Pairing a minibinder with a strand of a LytTR family regulator

An exposed protein strand poses a double chemical problem. A partner has to match its backbone hydrogen bonds while also accommodating the side chains around it, which may be oily, acidic or basic within a short distance. The target here, a LytTR family transcriptional regulator from Spirosoma, presents such a strand flanked by helices and loops, and the binder is a miniprotein of 92 residues. All structures and binding outcomes described here are computed predictions, not measurements.

Target sequence: MTTLNVAGLENPIALESIVWIQGDRNYARIYFSNRPTYLATQTLKWFDEQLPSFIRIHKSALINPRYVVGFEQEVSRVAQVLLRTGHRLPVSRRRIDAVRAELGISPFNSFKSSTSQHDKES

Starting binder: MEAKININELDDELESKELTVKLKDGKIVELSKEEVEIIKEVIKELKKENRVKEMEMYPEPKGDYILLHIRIEYIDKNGKEKIKNIYFIVRR

Folding the sequences together gives this model.
Amino acid sequence: MTTLNVAGLENPIALESIVWIQGDRNYARIYFSNRPTYLATQTLKWFDEQLPSFIRIHKSALINPRYVVGFEQEVSRVAQVLLRTGHRLPVSRRRIDAVRAELGISPFNSFKSSTSQHDKES
Amino acid sequence: MEAKININELDDELESKELTVKLKDGKIVELSKEEVEIIKEVIKELKKENRVKEMEMYPEPKGDYILLHIRIEYIDKNGKEKIKNIYFIVRR
Repeated sequence: MTTLNVAGLENPIALESIVWIQGDRNYARIYFSNRPTYLATQTLKWFDEQLPSFIRIHKSALINPRYVVGFEQEVSRVAQVLLRTGHRLPVSRRRIDAVRAELGISPFNSFKSSTSQHDKES
Repeated sequence: MEAKININELDDELESKELTVKLKDGKIVELSKEEVEIIKEVIKELKKENRVKEMEMYPEPKGDYILLHIRIEYIDKNGKEKIKNIYFIVRR
């Protein structure tokens, strides 16, 4: 599937143009890479079902992994996804482990950062 | 297959237009201008209320992309040492 038909839009929209979708009660706002946002009458749940390749990171946020450039997490249970557009979107606490898996990020390994003092200069 | 970068020269590395990571097999991965700018923005935001000490980068090959592990050590406004982990996805 490379396009999606959304009620209220004349033409099918390319999946690659969708950066992320924000839930707003019974509506969903589509954030595009190349045009203004669109407030759709479908729910975020509907989009989640139509877009199995997208990742649900929050009860109100569905992201296109094509636009994910990173994932940041502090020692606390606070994490954010970094999008190519510069947006930093929070990940629900209960979803952090699943989102890490979806992005191919292994569980945090305390040894990979705490004991490394490596120089690669010169 | 990993390479590690000491970031004691963090400001100098970020001011250059090129940031490279050397893999264990000798391959060199150059980050794009856009990728470097995103990393700079994260560090800039962190510096607003914290004192950044070091950044360590560790590339992990994932077949179609490289998962760049970025570990930032900083001191928060209360004087406590903290660590921010960033997992940056480098596509080629």

In the starting design, N85, Y87 and I89 of the binder's fifth strand pair backbone to backbone with target Q73, F71 and V69. Binder K84 forms salt bridges with target E72 and E74, while binder I38 and L67 rest on target V69 and I105, respectively. Each candidate is made from the incumbent, the best design so far, and compared with it. Residues belong to the binder unless marked as the target's.

The first candidate carries E9Q, at a loop glutamate with no lasting target contact. Computed binding stays about level, and the change is not kept. Although the binder shifts on the target, glutamine finds no partner either, so the charge here seems to matter little.

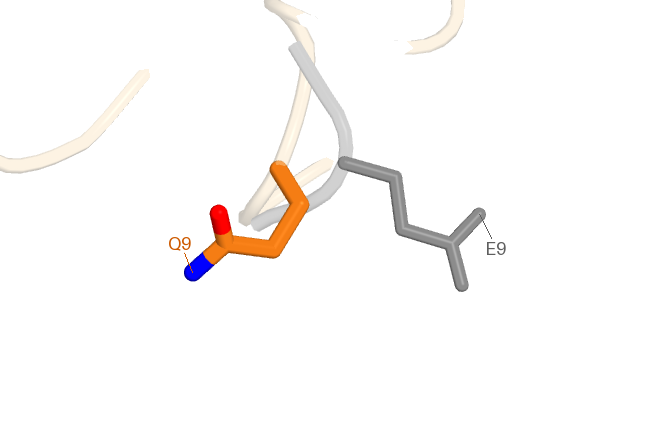
E9Q is shown with the old binder laid onto the new pose, the old side chain gray and the new one orange; target residues, blue in the close-ups, are too distant to appear here. These views use one predicted model apiece and draw its polar contacts as dashes; the text goes by what most predictions agree on, which may be fewer bonds.

The next candidate combines V42F in the second helix with K82R in the fifth strand. V42 only grazes target E72 and L82, and K82 has no steady partner. Predicted binding is stronger, and both changes enter the incumbent. In a shifted pose, F42 lies against target L82 and R88, R82 forms a salt bridge with target E74, and E34 gains one with target R84. F88 and I89 lose their packing against target V69, with F88 moving to target L82. Fuller packing and better charge pairing are both plausible causes, and neither change can take the credit alone.

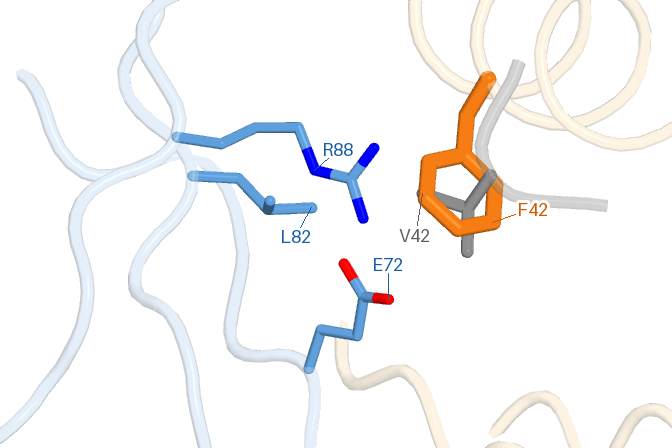
V42F is shown with target E72, L82 and R88.

Y65K replaces a fourth-strand tyrosine that, in the incumbent, just brushes target L103 and G104. Computed binding goes up, and the lysine is carried forward. K65 donates a hydrogen bond to the backbone of target L103, while F88 eases away from target L82. A flexible amine may reach this carbonyl at the end of a helix more readily than a hydroxyl on a rigid ring.

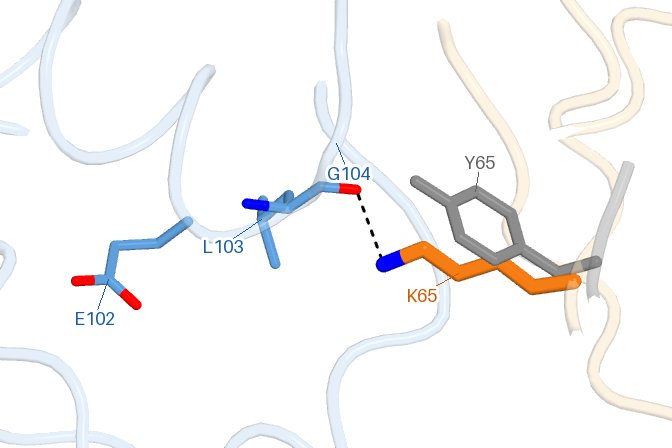
Y65K is shown with target E102, L103 and G104.

N85D alters a fifth-strand residue whose backbone pairs with target Q73. The predicted effect is positive, and this candidate becomes the incumbent. D85 makes the same backbone bond, so the contacts do not explain the gain. One possibility is a longer-range attraction between the new carboxylate and the target's basic residues.

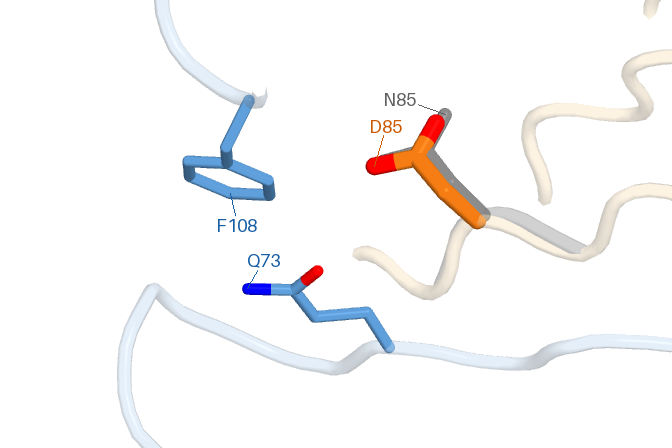
N85D is shown with target Q73 and F108.

F42V and P61A come together, the first removing a ring that now rests on target E72 and R88, the second replacing a third-strand proline with no regular target contact. The pair is predicted to be harmless but brings no gain, so the incumbent stands. V42 only skims target L82 and R88, and R82 loses its salt bridge to target E74 as K84 settles against that glutamate. The ring at position 42 appears dispensable in this setting.

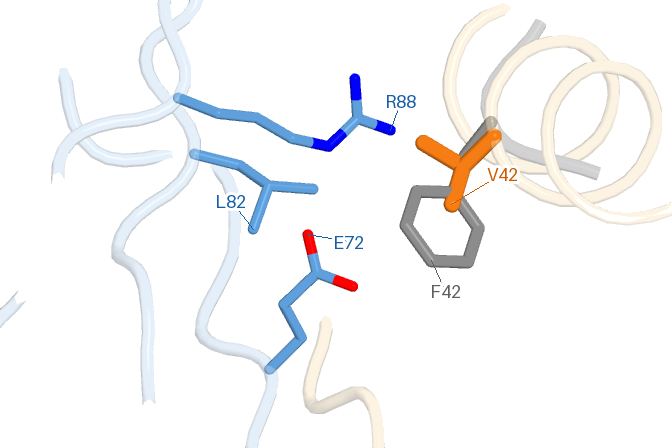
F42V is shown with target E72, L82 and R88.

Y87H falls in the middle of the paired strand. The tyrosine shares a backbone bond with target F71, nestles among target F71, R100 and I105, and hydrogen bonds to that arginine. Predicted binding is weaker, and tyrosine stays. Histidine keeps the backbone bond but packs only against target I105, and R91 loses its bonds to the backbone of target P65 and V68. The smaller, more polar ring probably cannot span the same patch.

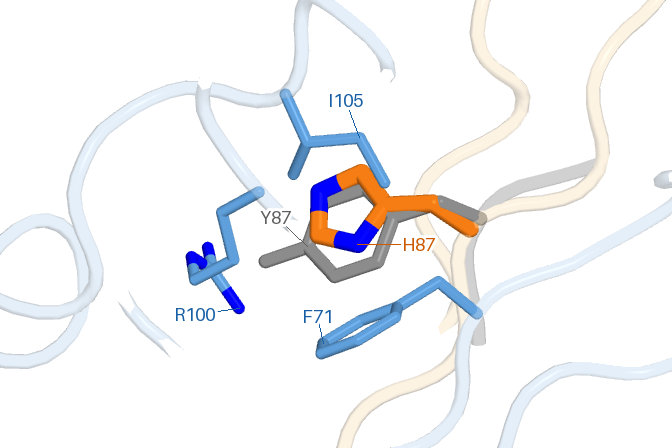
Y87H is shown with target F71, R100 and I105.

Y74N and R82Q alter two residues that lie against target E74, the fourth-strand tyrosine offering a hydrogen bond and the arginine a salt bridge. Computed binding hardly moves, and neither change is adopted. N74 has no stable contact and Q82 scarcely reaches the glutamate, while K84 packs against it. The lysine may be partner enough for this acid.

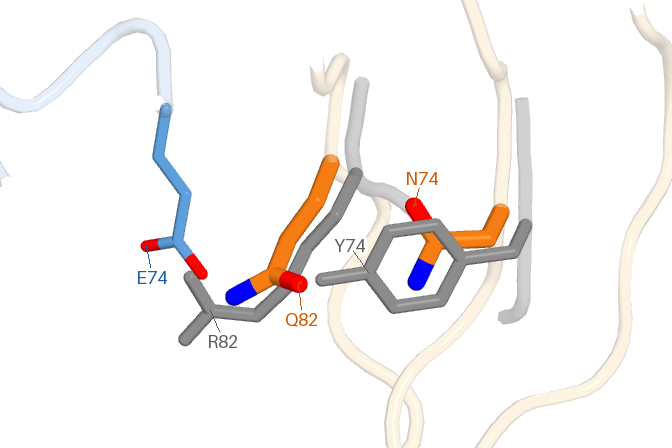
R82Q and Y74N are shown with target E74.

P61A is next made alone, at the third-strand proline that has no steady hold on the target. The predicted effect is neutral, and proline remains. Alanine makes no lasting contact either, which suggests that it was not masking a cost of F42V in the earlier pair.

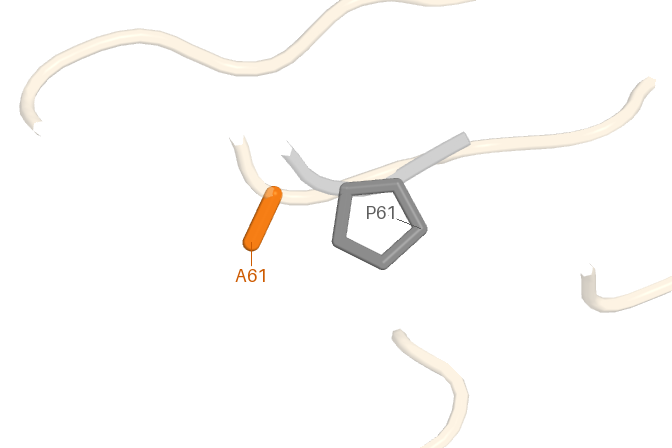
P61A is shown with no target residue near enough to draw.

I38T puts a smaller, more polar side chain in the second helix, where isoleucine leans on target V69. By the model, the candidate is about as likely to bind as the incumbent, which is retained. Threonine still meets target V69, and its branched shape and methyl group seem sufficient for that contact.

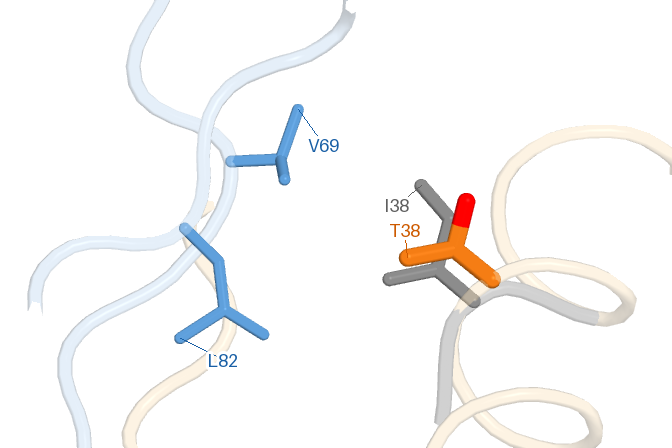
I38T is shown with target V69 and L82.

H69Y enlarges a fourth-strand ring that sits against F111 in a target loop. Computed binding drops sharply, and the change is discarded. Tyrosine still touches target F111, while R82 loses its packing on target E74 and K84 gains some on target E72. These small differences do not account for so large a loss, though the longer ring may be hard to accommodate.

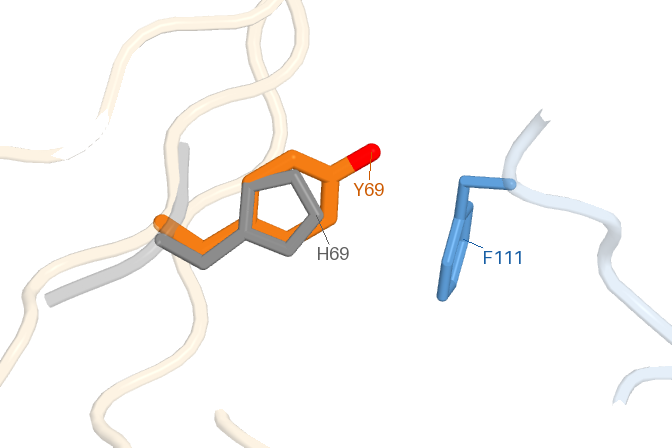
H69Y is shown with target F111.

K65L and I86W are made together. K65 bonds to the backbone of target L103, and I86, in the paired strand, lies on target F71 and E72. The predicted effect is strongly negative, and both are dropped. Leucine cannot make the lysine's hydrogen bond and loses contact. W86 hydrogen bonds to target E72 and packs against it and target L82, but the pose shifts and Y87 loses its bond to target R100. The missing amine, the bulky indole or both could be responsible.

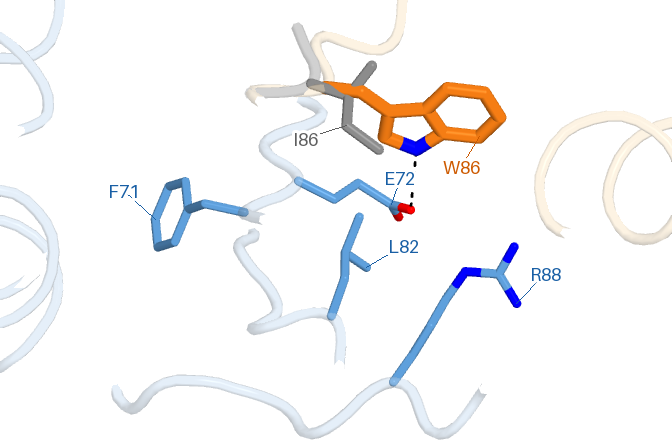
I86W is shown with target F71, E72, L82 and R88.

K84Y replaces the fifth-strand lysine that bridges target E72 and E74. By the model, this candidate is far less likely to bind, so lysine is kept. Tyrosine lies against both glutamates and hydrogen bonds to target E72, but the lysine's salt bridges are gone. A neutral ring is probably a poor substitute for a positive charge between neighboring carboxylates.

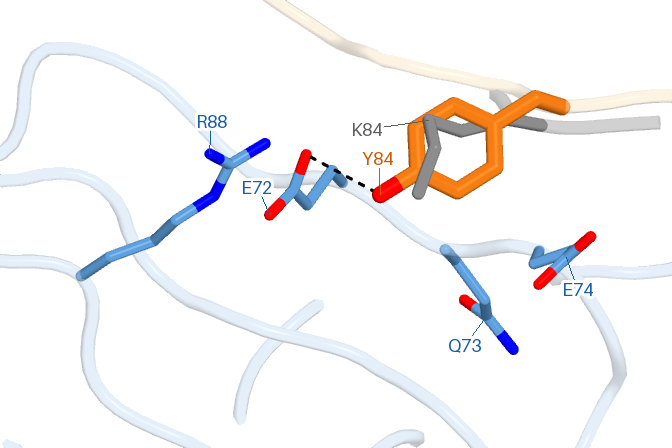
K84Y is shown with target E72, Q73, E74 and R88.

Another candidate joins F42L to D85K. F42 rests on target E72 and R88, and D85 pairs with the backbone of target Q73. Predicted binding is much weaker, and the incumbent holds. The binder moves, L42 meets target L82, and K85 preserves the backbone bond. Since valine is tolerated at 42 and aspartate improves the prediction at 85, the charge reversal is the likelier cause, although it is not tested alone.

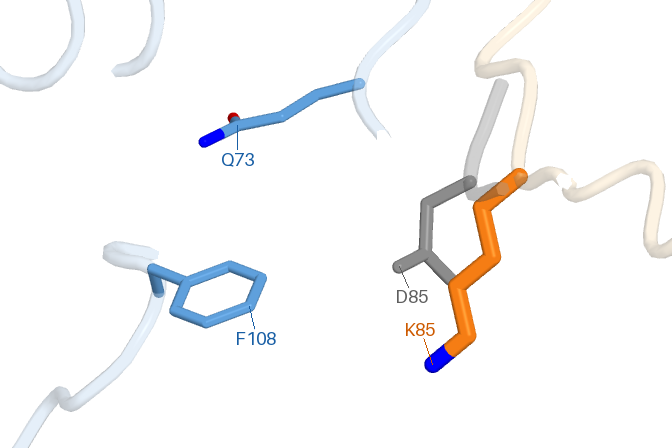
D85K is shown with target Q73 and F108.

Y58W changes a third-strand residue with no steady target contact, and the accompanying L67A shortens the fourth-strand leucine that covers target I105. Together they are predicted to be very harmful, and neither is kept. W58 finds no partner, A67 hardly reaches target I105, and the salt bridge from R82 to target E74 disappears. Lost hydrophobic packing is a likely reason, but an effect of the tryptophan cannot be excluded.

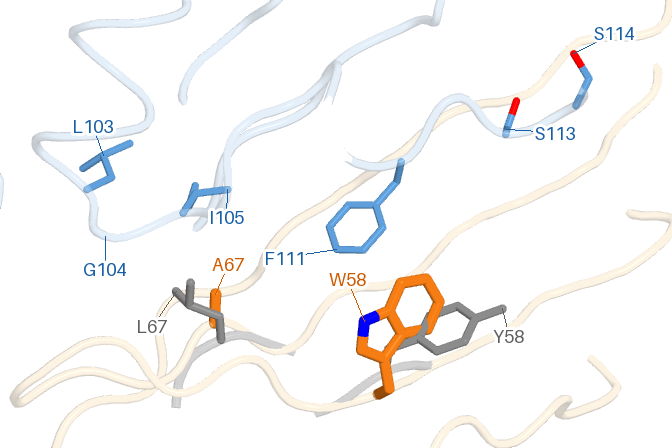
L67A and Y58W are shown with target L103, G104, I105, F111, S113 and S114.

R71W replaces a fourth-strand arginine that lies along target S113 and hydrogen bonds to it. Computed binding goes down steeply, so arginine stays. Tryptophan settles on target F111 and K112 instead, and Y87 loses both its packing on target F71 and its bond to target R100. The indole seems to cost a polar contact while also disturbing the center of the interface.

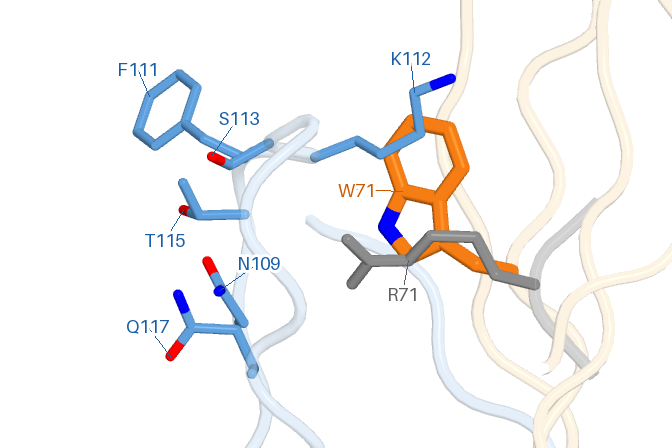
R71W is shown with target N109, F111, K112, S113, T115 and Q117.

L67E puts a carboxylate in place of the leucine resting on target I105. The change is predicted to be harmful and is set aside. E67 hydrogen bonds to the backbone and side chain of target S106, and K62 also bonds to that serine, but the packing on target I105 is lost. The new bonds apparently do not repay the missing nonpolar contact, a reading consistent with the alanine variant.

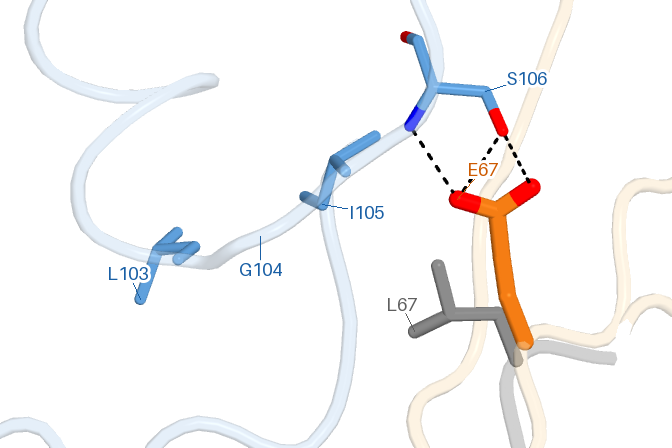
L67E is shown with target L103, G104, I105 and S106.

I89F enlarges a fifth-strand residue whose backbone pairs with target V69. The model makes this candidate less likely to bind, and isoleucine is retained. Phenylalanine keeps the backbone bond and spreads over target V68, V69, G70, L103 and I105, yet R91 loses its bonds to the backbone of target P65 and V68. The ring may gain its contacts by nudging the end of the strand out of place.

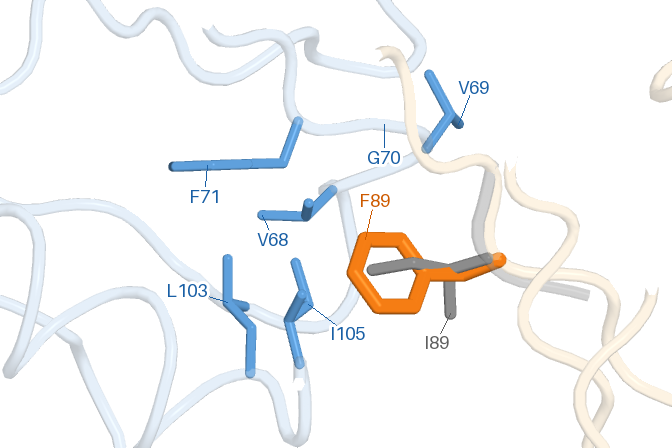
I89F is shown with target V68, V69, G70, F71, L103 and I105.

F88Y adds a hydroxyl to a fifth-strand ring in light contact with target V69, G70 and L82. Predicted binding is far weaker, and the change is rejected. Tyrosine touches the same residues just as lightly, while R91 loses its bonds to the target backbone and F42 leaves target E72. The ring's own contacts do not explain the loss; perhaps the hydroxyl lacks room or a polar partner.

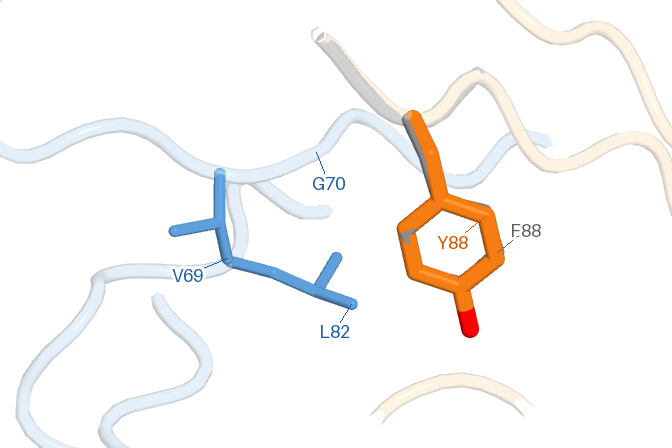
F88Y is shown with target V69, G70 and L82.

F42W enlarges the second-helix ring that lies on target E72 and R88. Computed binding is essentially unchanged, and phenylalanine stays. Tryptophan hydrogen bonds to target E72 and packs against it and target L82. With valine also tolerated, this position appears to accept a wide range of sizes.

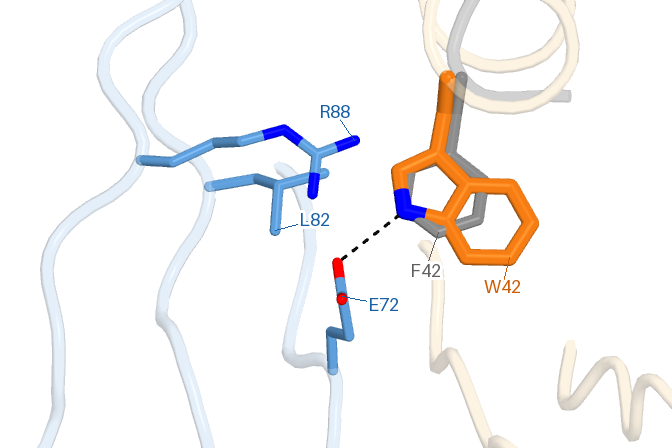
F42W is shown with target E72, L82 and R88.

The best design overall is the incumbent established by the fourth candidate, carrying V42F, Y65K, K82R and N85D. Its predicted binding is much stronger than that of the starting design, and its interface is modelled with confidence.

Final binder: MEAKININELDDELESKELTVKLKDGKIVELSKEEVEIIKEFIKELKKENRVKEMEMYPEPKGDKILLHIRIEYIDKNGKERIKDIYFIVRR

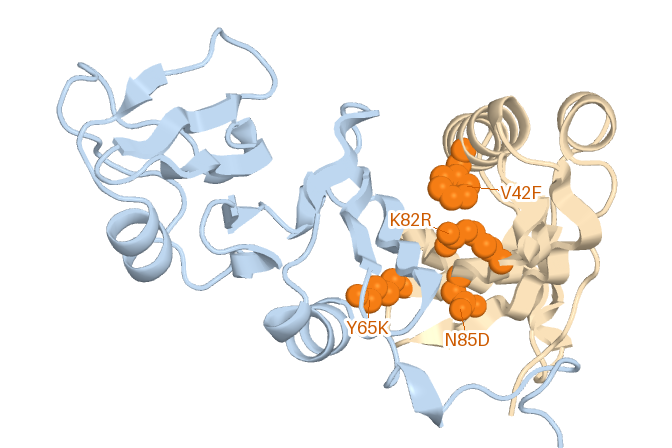
The final complex is shown with the target pale blue, the binder pale orange and the side chains that differ from the start as orange spheres.

Against this target, the predictions favor a binder strand that pairs through positions 85, 87 and 89 with target Q73, F71 and V69. Along it they prefer lysine at 84 between target E72 and E74, aspartate at 85, and tyrosine at 87 across target F71, R100 and I105. Phenylalanine at 88 and isoleucine at 89 go with a strand end that lets R91 reach the target backbone. On the neighboring strand they favor lysine at 65 for the backbone of target L103, leucine at 67 on target I105, histidine at 69 beside target F111, and arginine at 71 for target S113. Positions 9, 38, 42, 61, 74 and 82 appear more forgiving.

The predictions argue against removing the charge at 84, shrinking the ring at 87, giving up nonpolar contact at 67, or placing larger aromatic side chains at 69, 71, 88 and 89. Lysine at 85, leucine at 65 and tryptophan at 86 are also suspect, though each appears only alongside another change. Added contacts alone are a poor guide to computed binding here, which seems to depend more on side chains whose size and charge suit the paired strands.